# Fitting a minibinder to a PTS EIIB domain

An isoleucine sits between a leucine and an aspartate on a loop of our target, a PTS EIIB type-2 domain-containing protein from Paenibacillus. That loop and a nearby methionine-bearing helix form the site for a 63-residue minibinder.

Target sequence: MRKIIVVCNSGLGTSIMIRMNVEALLKEFGLKAWVEHTDVTSMEAHDADLIIGSSYILDSLDSISGIEMIGLEDLIDRQYLKKMLTESTTFQLWVG

Starting binder: PEEFLRRMARDAHNDITDDKMRRYFEEFNDYLEEVEGDPELRRRAKRDMIMILEEAERTAARQ

Predicted complex (target, then binder):
């Protein structure tokens, strides 16, 4: 099963919104993935296929070899997230 | 109009379930599509949503 980790230290509503927008876009593209959110202190991403989070948070993290990270500047706009996902190499491979 | 933002703001003081949150987010994104050609309306709606989410978090932290 594909796994997406959403990394967000922002408020609970914002992290929920990112997760819900990711899930909505997966459904739009006919894809299935397990979506889990975590904060930076609890992050265990060694088995994630894709990491999504605010660019502020992700810029402070060490890169993880082989796992793409998508840094977001707008955390709540679904169309912005769709643009970022469709430009992702990982996501493009899933869509085919 | 963005009447749903007023409803969400009222709920932010009580407790927003995941189902209500999902509904508000769908209404929010529908509104952003409706006003796609108006950058100022989009900016205002996003600012309002952020303020409401911050209030909802403050309410949740009190529980």
């Amino acid at each position: 099963m594909r796994k997406i980790i959403v990394v967000c230290n922002s408020g609970l509503g914002t992290s929920i919104m990112i997760r819900m927008n990711v899930e909505a876009l997966l459904k739009e593209f006919g894809l299935k993935a397990w979506v889990e959110h975590t904060d930076v202190t609890s992050m265990e991403a060694h088995d994630a296929d894709l990491i999504i989070g605010s660019s502020y948070i992700l810029d402070s993290l060490d890169s993880i070899s082989g796992i793409e990270m998508i840094g977001l500047e707008d955390l709540i706009d679904r169309q912005y997230l769709k643009k970022m996902l469709t430009e992702s190499t990982t996501f493009q491979l899933w869509v085919g | 109009p963005e009447e749903f933002l007023r409803r969400m703001a009222r709920d932010a003081h009580n407790d927003i379930t995941d189902d209500k949150m999902r509904r508000y987010f769908e209404e929010f994104n529908d509104y952003l599509e409706e006003v796609e050609g108006d950058p100022e309306l989009r900016r205002r709606a996003k600012r309002d949503m952020i303020m409401i989410l911050e209030e909802a978090e403050r309410t949740a932290a009190r529980q």

The isoleucine is target Ile76, with charged Asp74, Asp77 and Arg78 close by. The target helix presents Gly13, Ile16, Met17 and Met20, and the binder meets the site with its helices 2 and 3. Every structure and binding outcome here is computed, not measured.

All mutations are in the binder. Each variant is made from, and compared with, the best design so far, called the reference.

## 1. Phe28→Val and Arg42→His

Does this pair improve binding, or is it a liability?

Prediction: It is a major liability in the model, so the starting design remains the reference.

Binder Phe28, on helix 2, rests against target Met17 and Ile76, while Arg42, on helix 3, forms a salt bridge with target Asp77. The variant cannot be placed reliably. Valine's shorter reach and histidine's usual lack of charge could both contribute.

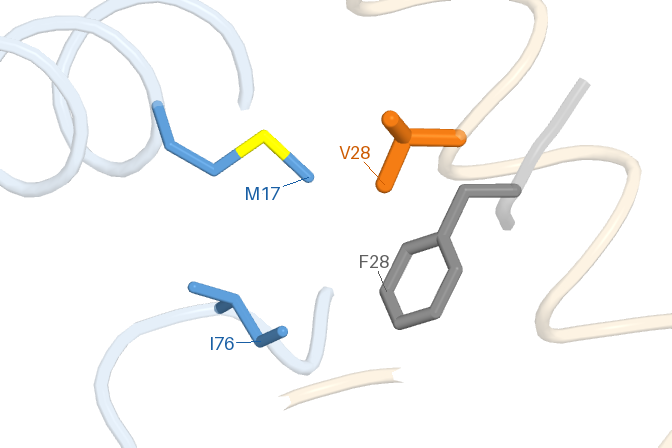
Phe28→Val near target Met17 and Ile76, with the old side chain gray, the new one orange and target residues blue. Here and below, any dashes link polar atoms that lie close in one sampled model; only those that persist from model to model count as bonds in the text.

## 2. Asp15→Gly and Phe25→Ile

Should these mutations go into the next round?

Prediction: Yes; they seem to boost modelled binding, and this variant becomes the reference.

On helix 2, Ile25 keeps the ring's contacts with target Met17 and Met20 but loses Ile16. Binder Asp18 and Met21 now reach target Met20, perhaps compensating. Position 15 lies in a loop and has no lasting target contact either way, although glycine could change how that loop bends. Neither mutation can take the credit alone.

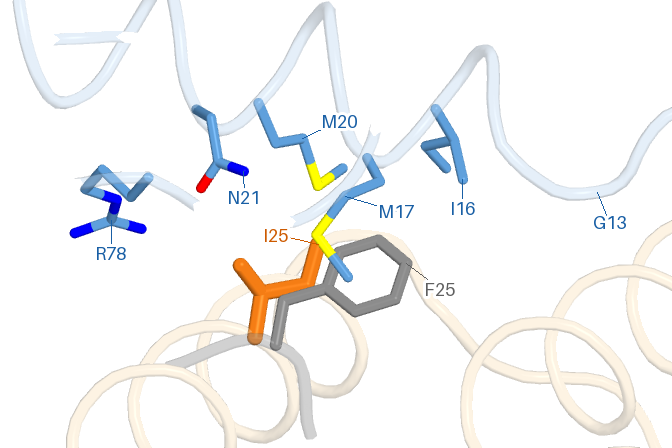
Phe25→Ile beside target Ile16, Met17 and Met20.

## 3. Ile25→Phe, Asn29→Gln and Ala56→Val

In which direction does binding move with these mutations?

Prediction: Upward; predicted binding improves, and all three enter the reference.

The restored Phe25 spans target Gly13, Ile16, Met17 and Met20. A turn along helix 2, the longer Gln29 trades a hydrogen bond to target Asn21 for one to the Ile76 backbone, keeping its bond to the Arg78 backbone. Position 56, on helix 3, still makes no steady target contact. The gain comes despite binder Asp18 and Met21 leaving target Met20, and binder Arg22 losing a salt bridge to target Glu23.

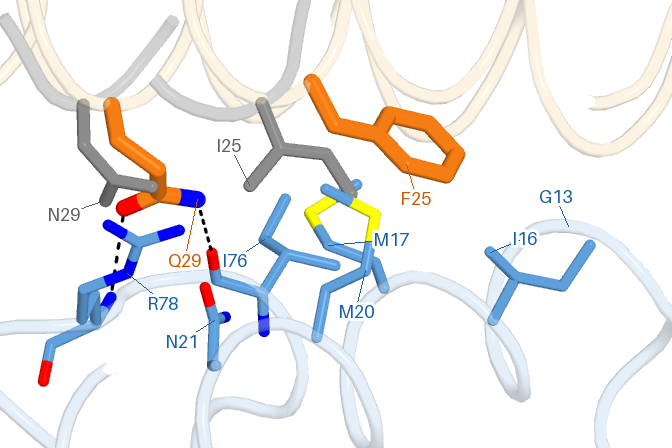
Asn29→Gln and Ile25→Phe with target Met17, Asn21, Ile76 and Arg78.

## 4. Glu26→Gln and Lys46→Tyr

Is this variant worse at binding than the reference?

Prediction: Yes, it is expected to be far worse and is dropped.

Binder Glu26, on helix 2, touches target Met20 and pairs with Arg78. Lys46, on helix 3, lies against target Ile76 and forms salt bridges with Asp74 and Asp77. No dependable complex emerges, plausibly because both replacements remove a charge that complements the target.

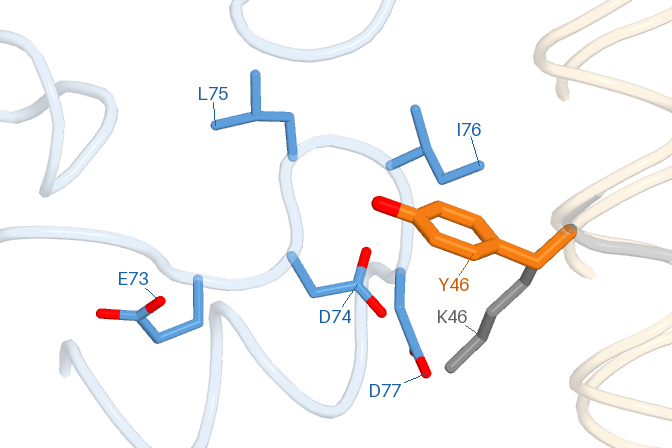
Lys46→Tyr laid onto the reference pose, near target Asp74, Ile76 and Asp77.

## 5. Ile50→Tyr and Met51→Glu

Do these mutations tighten or loosen the complex?

Prediction: They tighten the modelled complex, giving a new reference.

On helix 3, Tyr50 preserves isoleucine's contact with target Ile76 and adds a hydrogen bond to the Leu75 backbone. A ring tipped with a hydroxyl seems suited to a loop offering both greasy surface and polar backbone. Neither residue at position 51 steadily touches the target, but an indirect contribution remains possible.

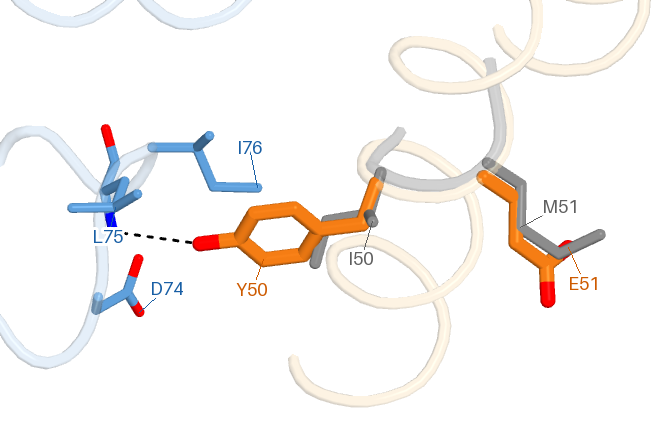
Ile50→Tyr and Met51→Glu with target Asp74, Leu75 and Ile76.

## 6. Phe25→Arg and Glu57→Leu

Does this pair strengthen or weaken the complex?

Prediction: It greatly weakens the computed complex, and the reference stands.

Arginine brings a charge to the largely nonpolar patch under binder Phe25. On helix 3, Glu57 lies against target Gly11 and hydrogen-bonds to the Leu12 backbone, a bond leucine's side chain cannot make. Either mismatch might explain why the model finds no convincing arrangement.

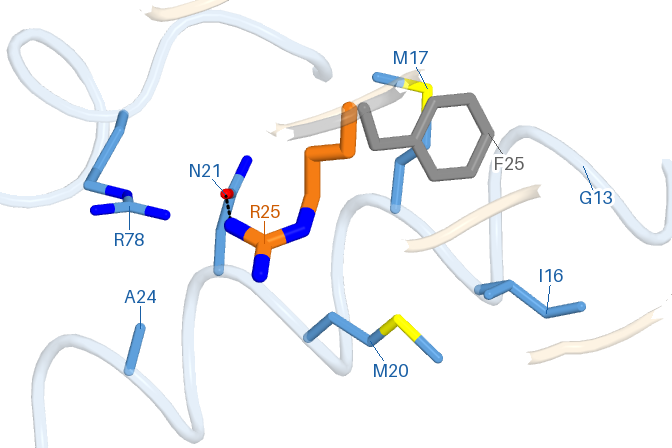
Phe25→Arg among target Gly13, Ile16, Met17 and Met20.

## 7. Gln29→Leu, Leu53→Ile and Glu57→Ala

Are these mutations an improvement or a liability?

Prediction: They are a severe liability for predicted binding, and none is kept.

Binder positions 29 and 57 lose the polar groups that bond to the target backbone at Ile76, Arg78 and Leu12. Isoleucine also changes the shape of helix 3's Leu53, which nestles against target Gly13 and Thr14. Lost hydrogen bonds are a reasonable suspicion, but the variant's placement is too uncertain to tell.

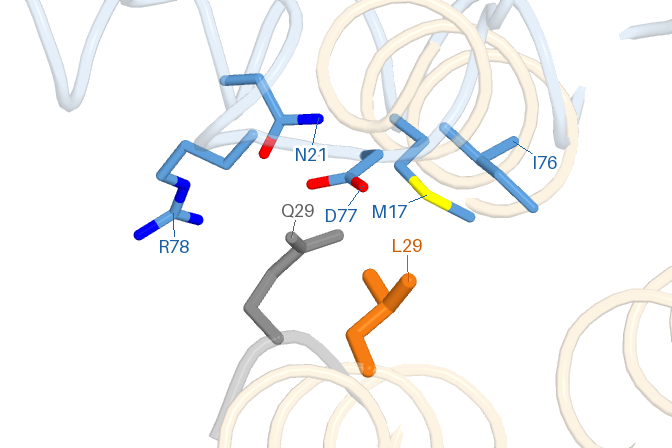
Gln29→Leu laid onto the reference pose, near target Asn21, Ile76 and Arg78.

## 8. Phe28→Gln, Leu32→Tyr and Leu53→Met

Should this trio be carried forward?

Prediction: No; it seems to undermine modelled binding badly.

On helix 2, Tyr32 adds a hydrogen bond to target Asp77, while binder Met53 extends its reach to target Met17 and Ile76. But Gln28 gives up the ring's hold on those same nonpolar residues, and binder Gln29 loses its bond to the target Arg78 backbone. The new contacts apparently cannot replace the old ones.

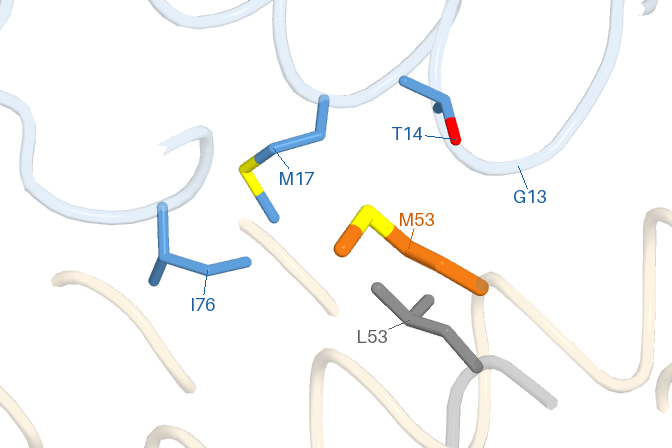
Leu53→Met near target Gly13, Thr14, Met17 and Ile76.

## 9. Met21→Phe and Tyr50→Ile

Which way does binding shift with this pair?

Prediction: Sharply downward in the model, so the reference is unchanged.

On helix 2, Met21 only grazes the target, whereas Phe21 settles against target Ile16 and Met17. Binder Phe25 loses target Gly13 and Ile16, suggesting that the rings compete for space. Meanwhile, Ile50 forfeits the bond to the target Leu75 backbone and scarcely reaches Ile76.

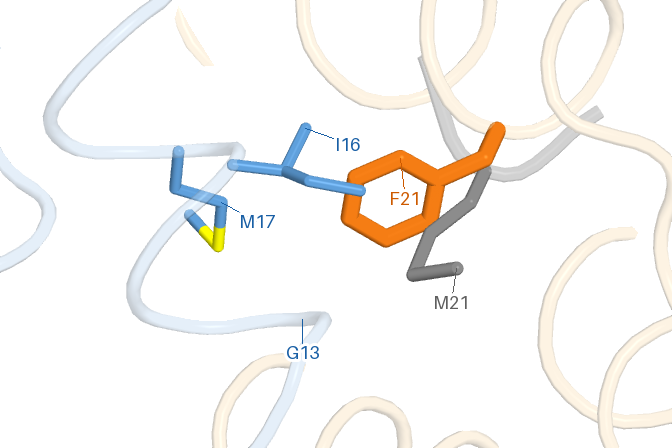
Met21→Phe beside target Gly13, Ile16 and Met17.

## 10. Phe25→Tyr, Gln29→Tyr and Lys46→Arg

Does this variant bind less well than the reference?

Prediction: Yes, its computed binding is far poorer, and it is set aside.

Tyr25 adds a hydroxyl by the target's methionines, Tyr29 replaces a backbone-bonding amide with a bulky ring, and Arg46 reshapes the positive group facing target Asp74 and Asp77. With no trustworthy structure for the variant, the conservative changes cannot be cleared, nor the drastic one blamed.

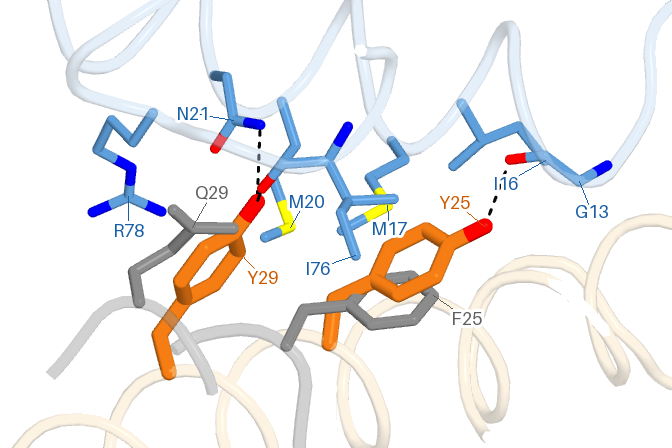
Gln29→Tyr and Phe25→Tyr with target Met17, Met20, Ile76 and Arg78.

## 11. Phe25→Lys and Glu26→Asn

In the model, does this pair tighten or loosen the complex?

Prediction: The modelled complex loosens greatly, and neither mutation is kept.

Lys25 still lies along target Met17 and Met20, but puts a positive charge near Arg78. Asn26 abandons the salt bridge to that same target arginine, so attraction probably gives way to repulsion. Binder Glu57 also loses its bond to the target Leu12 backbone.

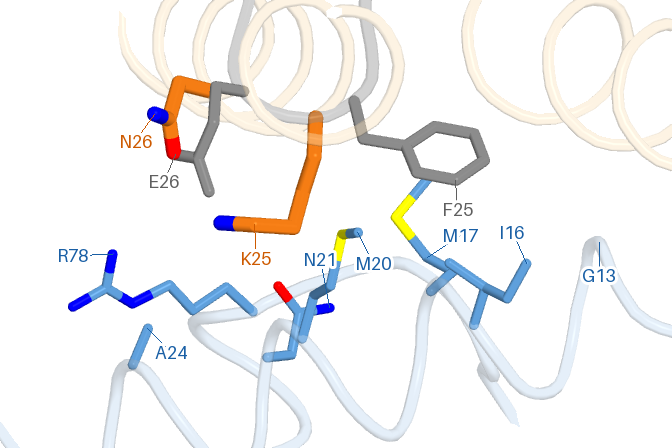
Phe25→Lys and Glu26→Asn near target Met17, Met20 and Arg78.

## 12. Asp18→Val and Gln29→His

Do these mutations strengthen or weaken the complex?

Prediction: Neither; expected binding is about the same, and the reference stays.

On helix 2, Val18 makes a nonpolar contact with target Ile16, which aspartate merely brushes. His29 stays against target Arg78 but lacks glutamine's backbone hydrogen bonds, while binder Glu57 gains a bond to the target Gly13 backbone. Gains and losses may cancel, so the Gln29 bonds do not appear indispensable.

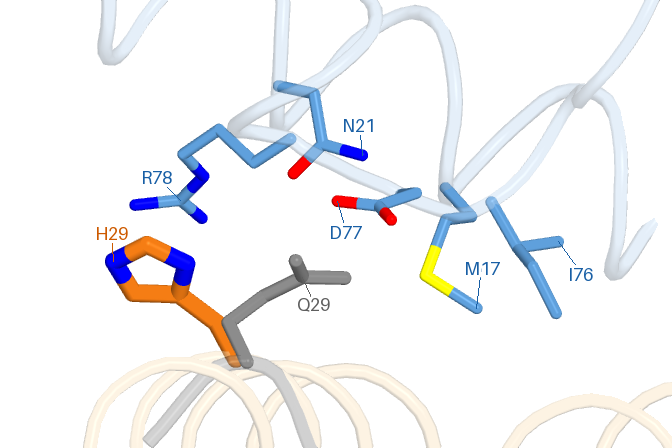
Gln29→His beside target Ile76, Asp77 and Arg78.

## 13. Phe28→Val and Lys46→Val

Do these valines help binding, or are they a liability?

Prediction: They are a large liability in the model and are discarded.

Val28 loses target Met17 and only skims Ile76. Val46 hardly reaches the target loop and cannot form lysine's salt bridges with Asp74 and Asp77. Valine seems too short for these positions, and its modest helix propensity may add to the cost.

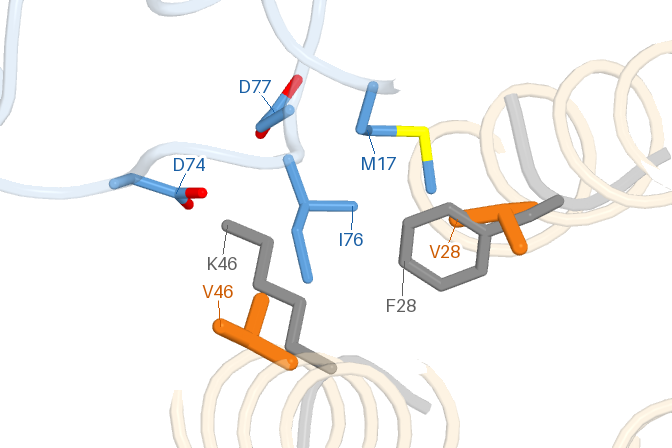
Lys46→Val and Phe28→Val with target Met17, Asp74, Ile76 and Asp77.

## 14. Glu26→Val and Gln29→Met

Does this pair belong in the next round?

Prediction: No; it seems to reduce computed binding.

Met29 lies against target Met20 and Arg78 without glutamine's backbone bonds, and Val26 gives up the salt bridge to target Arg78. Binder Leu32 leaves target Asp77, although binder Tyr50 gains a hydrogen bond to target Asp74. Nonpolar contact appears to be an incomplete substitute for the polar network here.

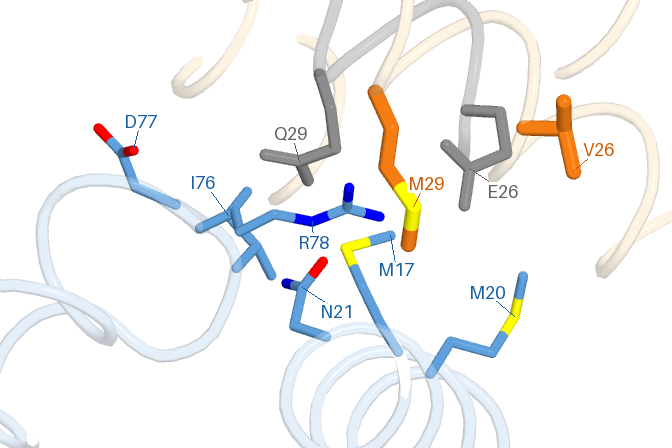
Gln29→Met and Glu26→Val near target Met20, Ile76 and Arg78.

## 15. Asp18→Ile, Glu26→Tyr and Phe28→Lys

In which direction does this trio move binding?

Prediction: Downward; predicted binding deteriorates steeply, and the reference holds.

Binder Asp18 has only a glancing role in the reference. Tyr26, however, removes the charge facing target Arg78, and Lys28 introduces one where a ring covers target Met17 and Ile76. These are the likelier causes, though the model cannot settle on a bound arrangement.

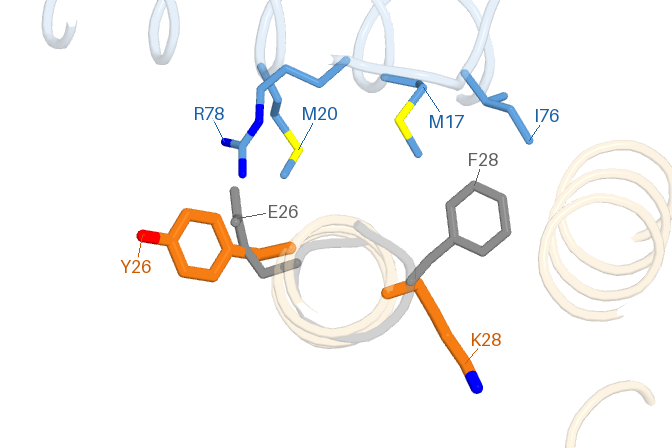
Glu26→Tyr and Phe28→Lys with target Met17, Met20, Ile76 and Arg78.

## 16. Gln29→Asn and Tyr50→Ile

Is binding worse than the reference's with these starting residues restored?

Prediction: Yes, it is modelled as far worse, so Gln29 and Tyr50 stay.

Asn29 still bonds to the target backbone at Arg78, but not at Ile76. Ile50 touches target Ile76 without bonding to Leu75. Binder Arg22 and Phe25 also lose target Ile16 and Gly13, respectively. A new hydrogen bond from binder Glu33 to target Gln79 apparently fails to compensate.

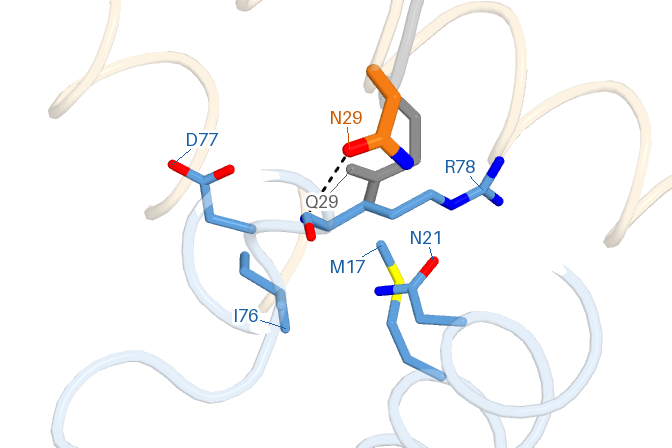
Gln29→Asn beside target Asn21, Ile76 and Arg78.

## 17. Phe25→Ser, Phe28→Ile and Leu53→Thr

Do these smaller side chains tighten or loosen the complex?

Prediction: They loosen the computed complex greatly and are not adopted.

The binder shifts position. Ser25 hydrogen-bonds to target Asn21 and Arg78 but no longer covers Gly13 and Ile16. Binder Ile28 and Lys46 both lose target Ile76, and Thr53 only brushes the target helix. Removing so much nonpolar bulk probably spoils the fit.

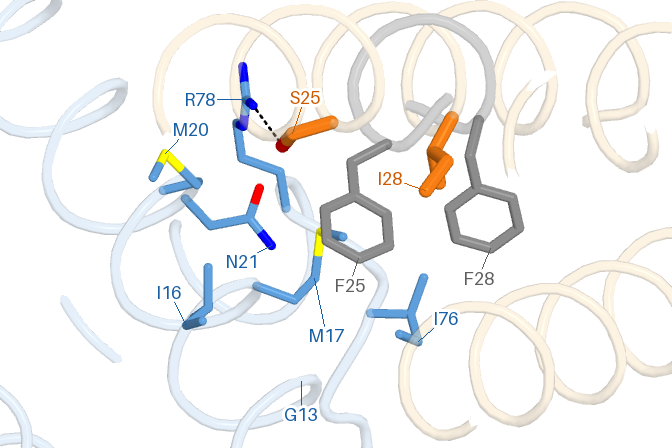
Phe25→Ser and Phe28→Ile among target Met17, Asn21, Ile76 and Arg78.

## 18. Asp18→Glu and Arg22→Asn

Does this pair make the complex stronger or weaker?

Prediction: Weaker in the model, so the reference remains.

On helix 2, Arg22 stretches across target Ile16 and Met20, whereas Asn22 reaches only Met20. Glu18 picks up target Ile16, but binder Glu26 loses target Met20. Arginine's long chain may be useful here as packing surface, though the extra length at position 18 could also matter.

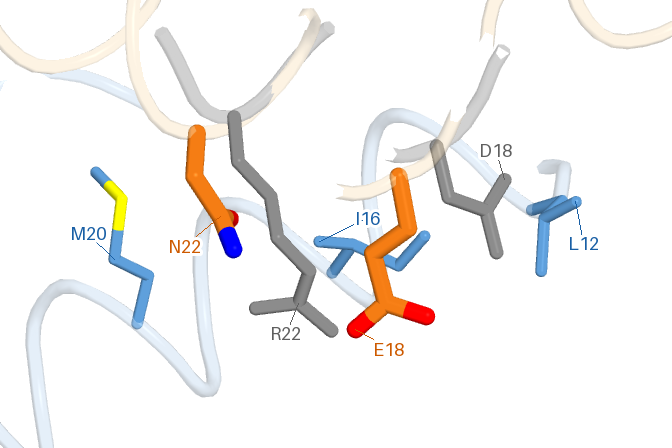
Arg22→Asn and Asp18→Glu near target Leu12, Ile16 and Met20.

## 19. Phe25→Ile and Phe28→Tyr

Is this combination a benefit or a liability?

Prediction: It is a heavy liability for expected binding and is not retained.

Ile25 loses target Gly13 and Ile16, while Tyr28 keeps target Ile76 but loses Met17. Binder Glu57's bond to the target Leu12 backbone also disappears. Because Ile25 is part of an improvement in variant 2, suspicion falls on the new hydroxyl at position 28, or on isoleucine's changed surroundings.

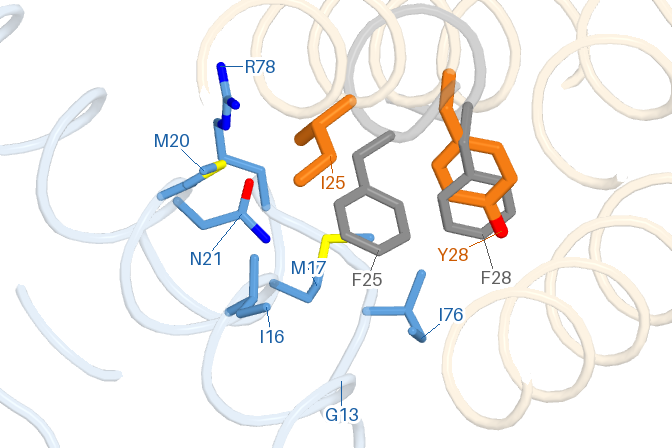
Phe25→Ile and Phe28→Tyr with target Ile16, Met17, Met20 and Ile76.

## What this target wants from a binder

The best design overall is variant 5, predicted to bind far better than the start. It carries Asp15→Gly, Asn29→Gln, Ile50→Tyr, Met51→Glu and Ala56→Val.

Final binder: PEEFLRRMARDAHNGITDDKMRRYFEEFQDYLEEVEGDPELRRRAKRDMYEILEEVERTAARQ

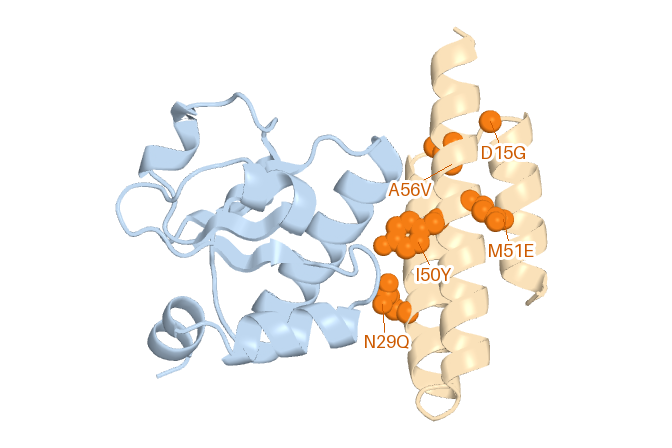
The final complex, with the target pale blue, the binder pale orange and side chains that differ from the start as orange spheres.

The predictions favor a bulky, nonpolar center. Binder Phe25 covers the target helix, Phe28 and Met49 bridge target Met17 and Ile76, and Leu53 fits against target Gly13 and Thr14. Isoleucine can serve at position 25 in one setting, but every variant replacing Phe28 fares far worse.

Around that center, they favor complementary charges: Glu26 opposite target Arg78, Arg42 opposite target Asp77, and Lys46 between target Asp74 and Asp77. They also favor a long side chain at binder position 22, and polar groups that reach the target backbone from Gln29, Tyr50 and Glu57, although His29 is tolerated alongside Val18.

Since every variant combines mutations, these preferences are inferences. The predictions argue against putting charges at binder positions 25 and 28, shrinking the central side chains together, or giving up the surrounding salt bridges, even when new contacts appear elsewhere.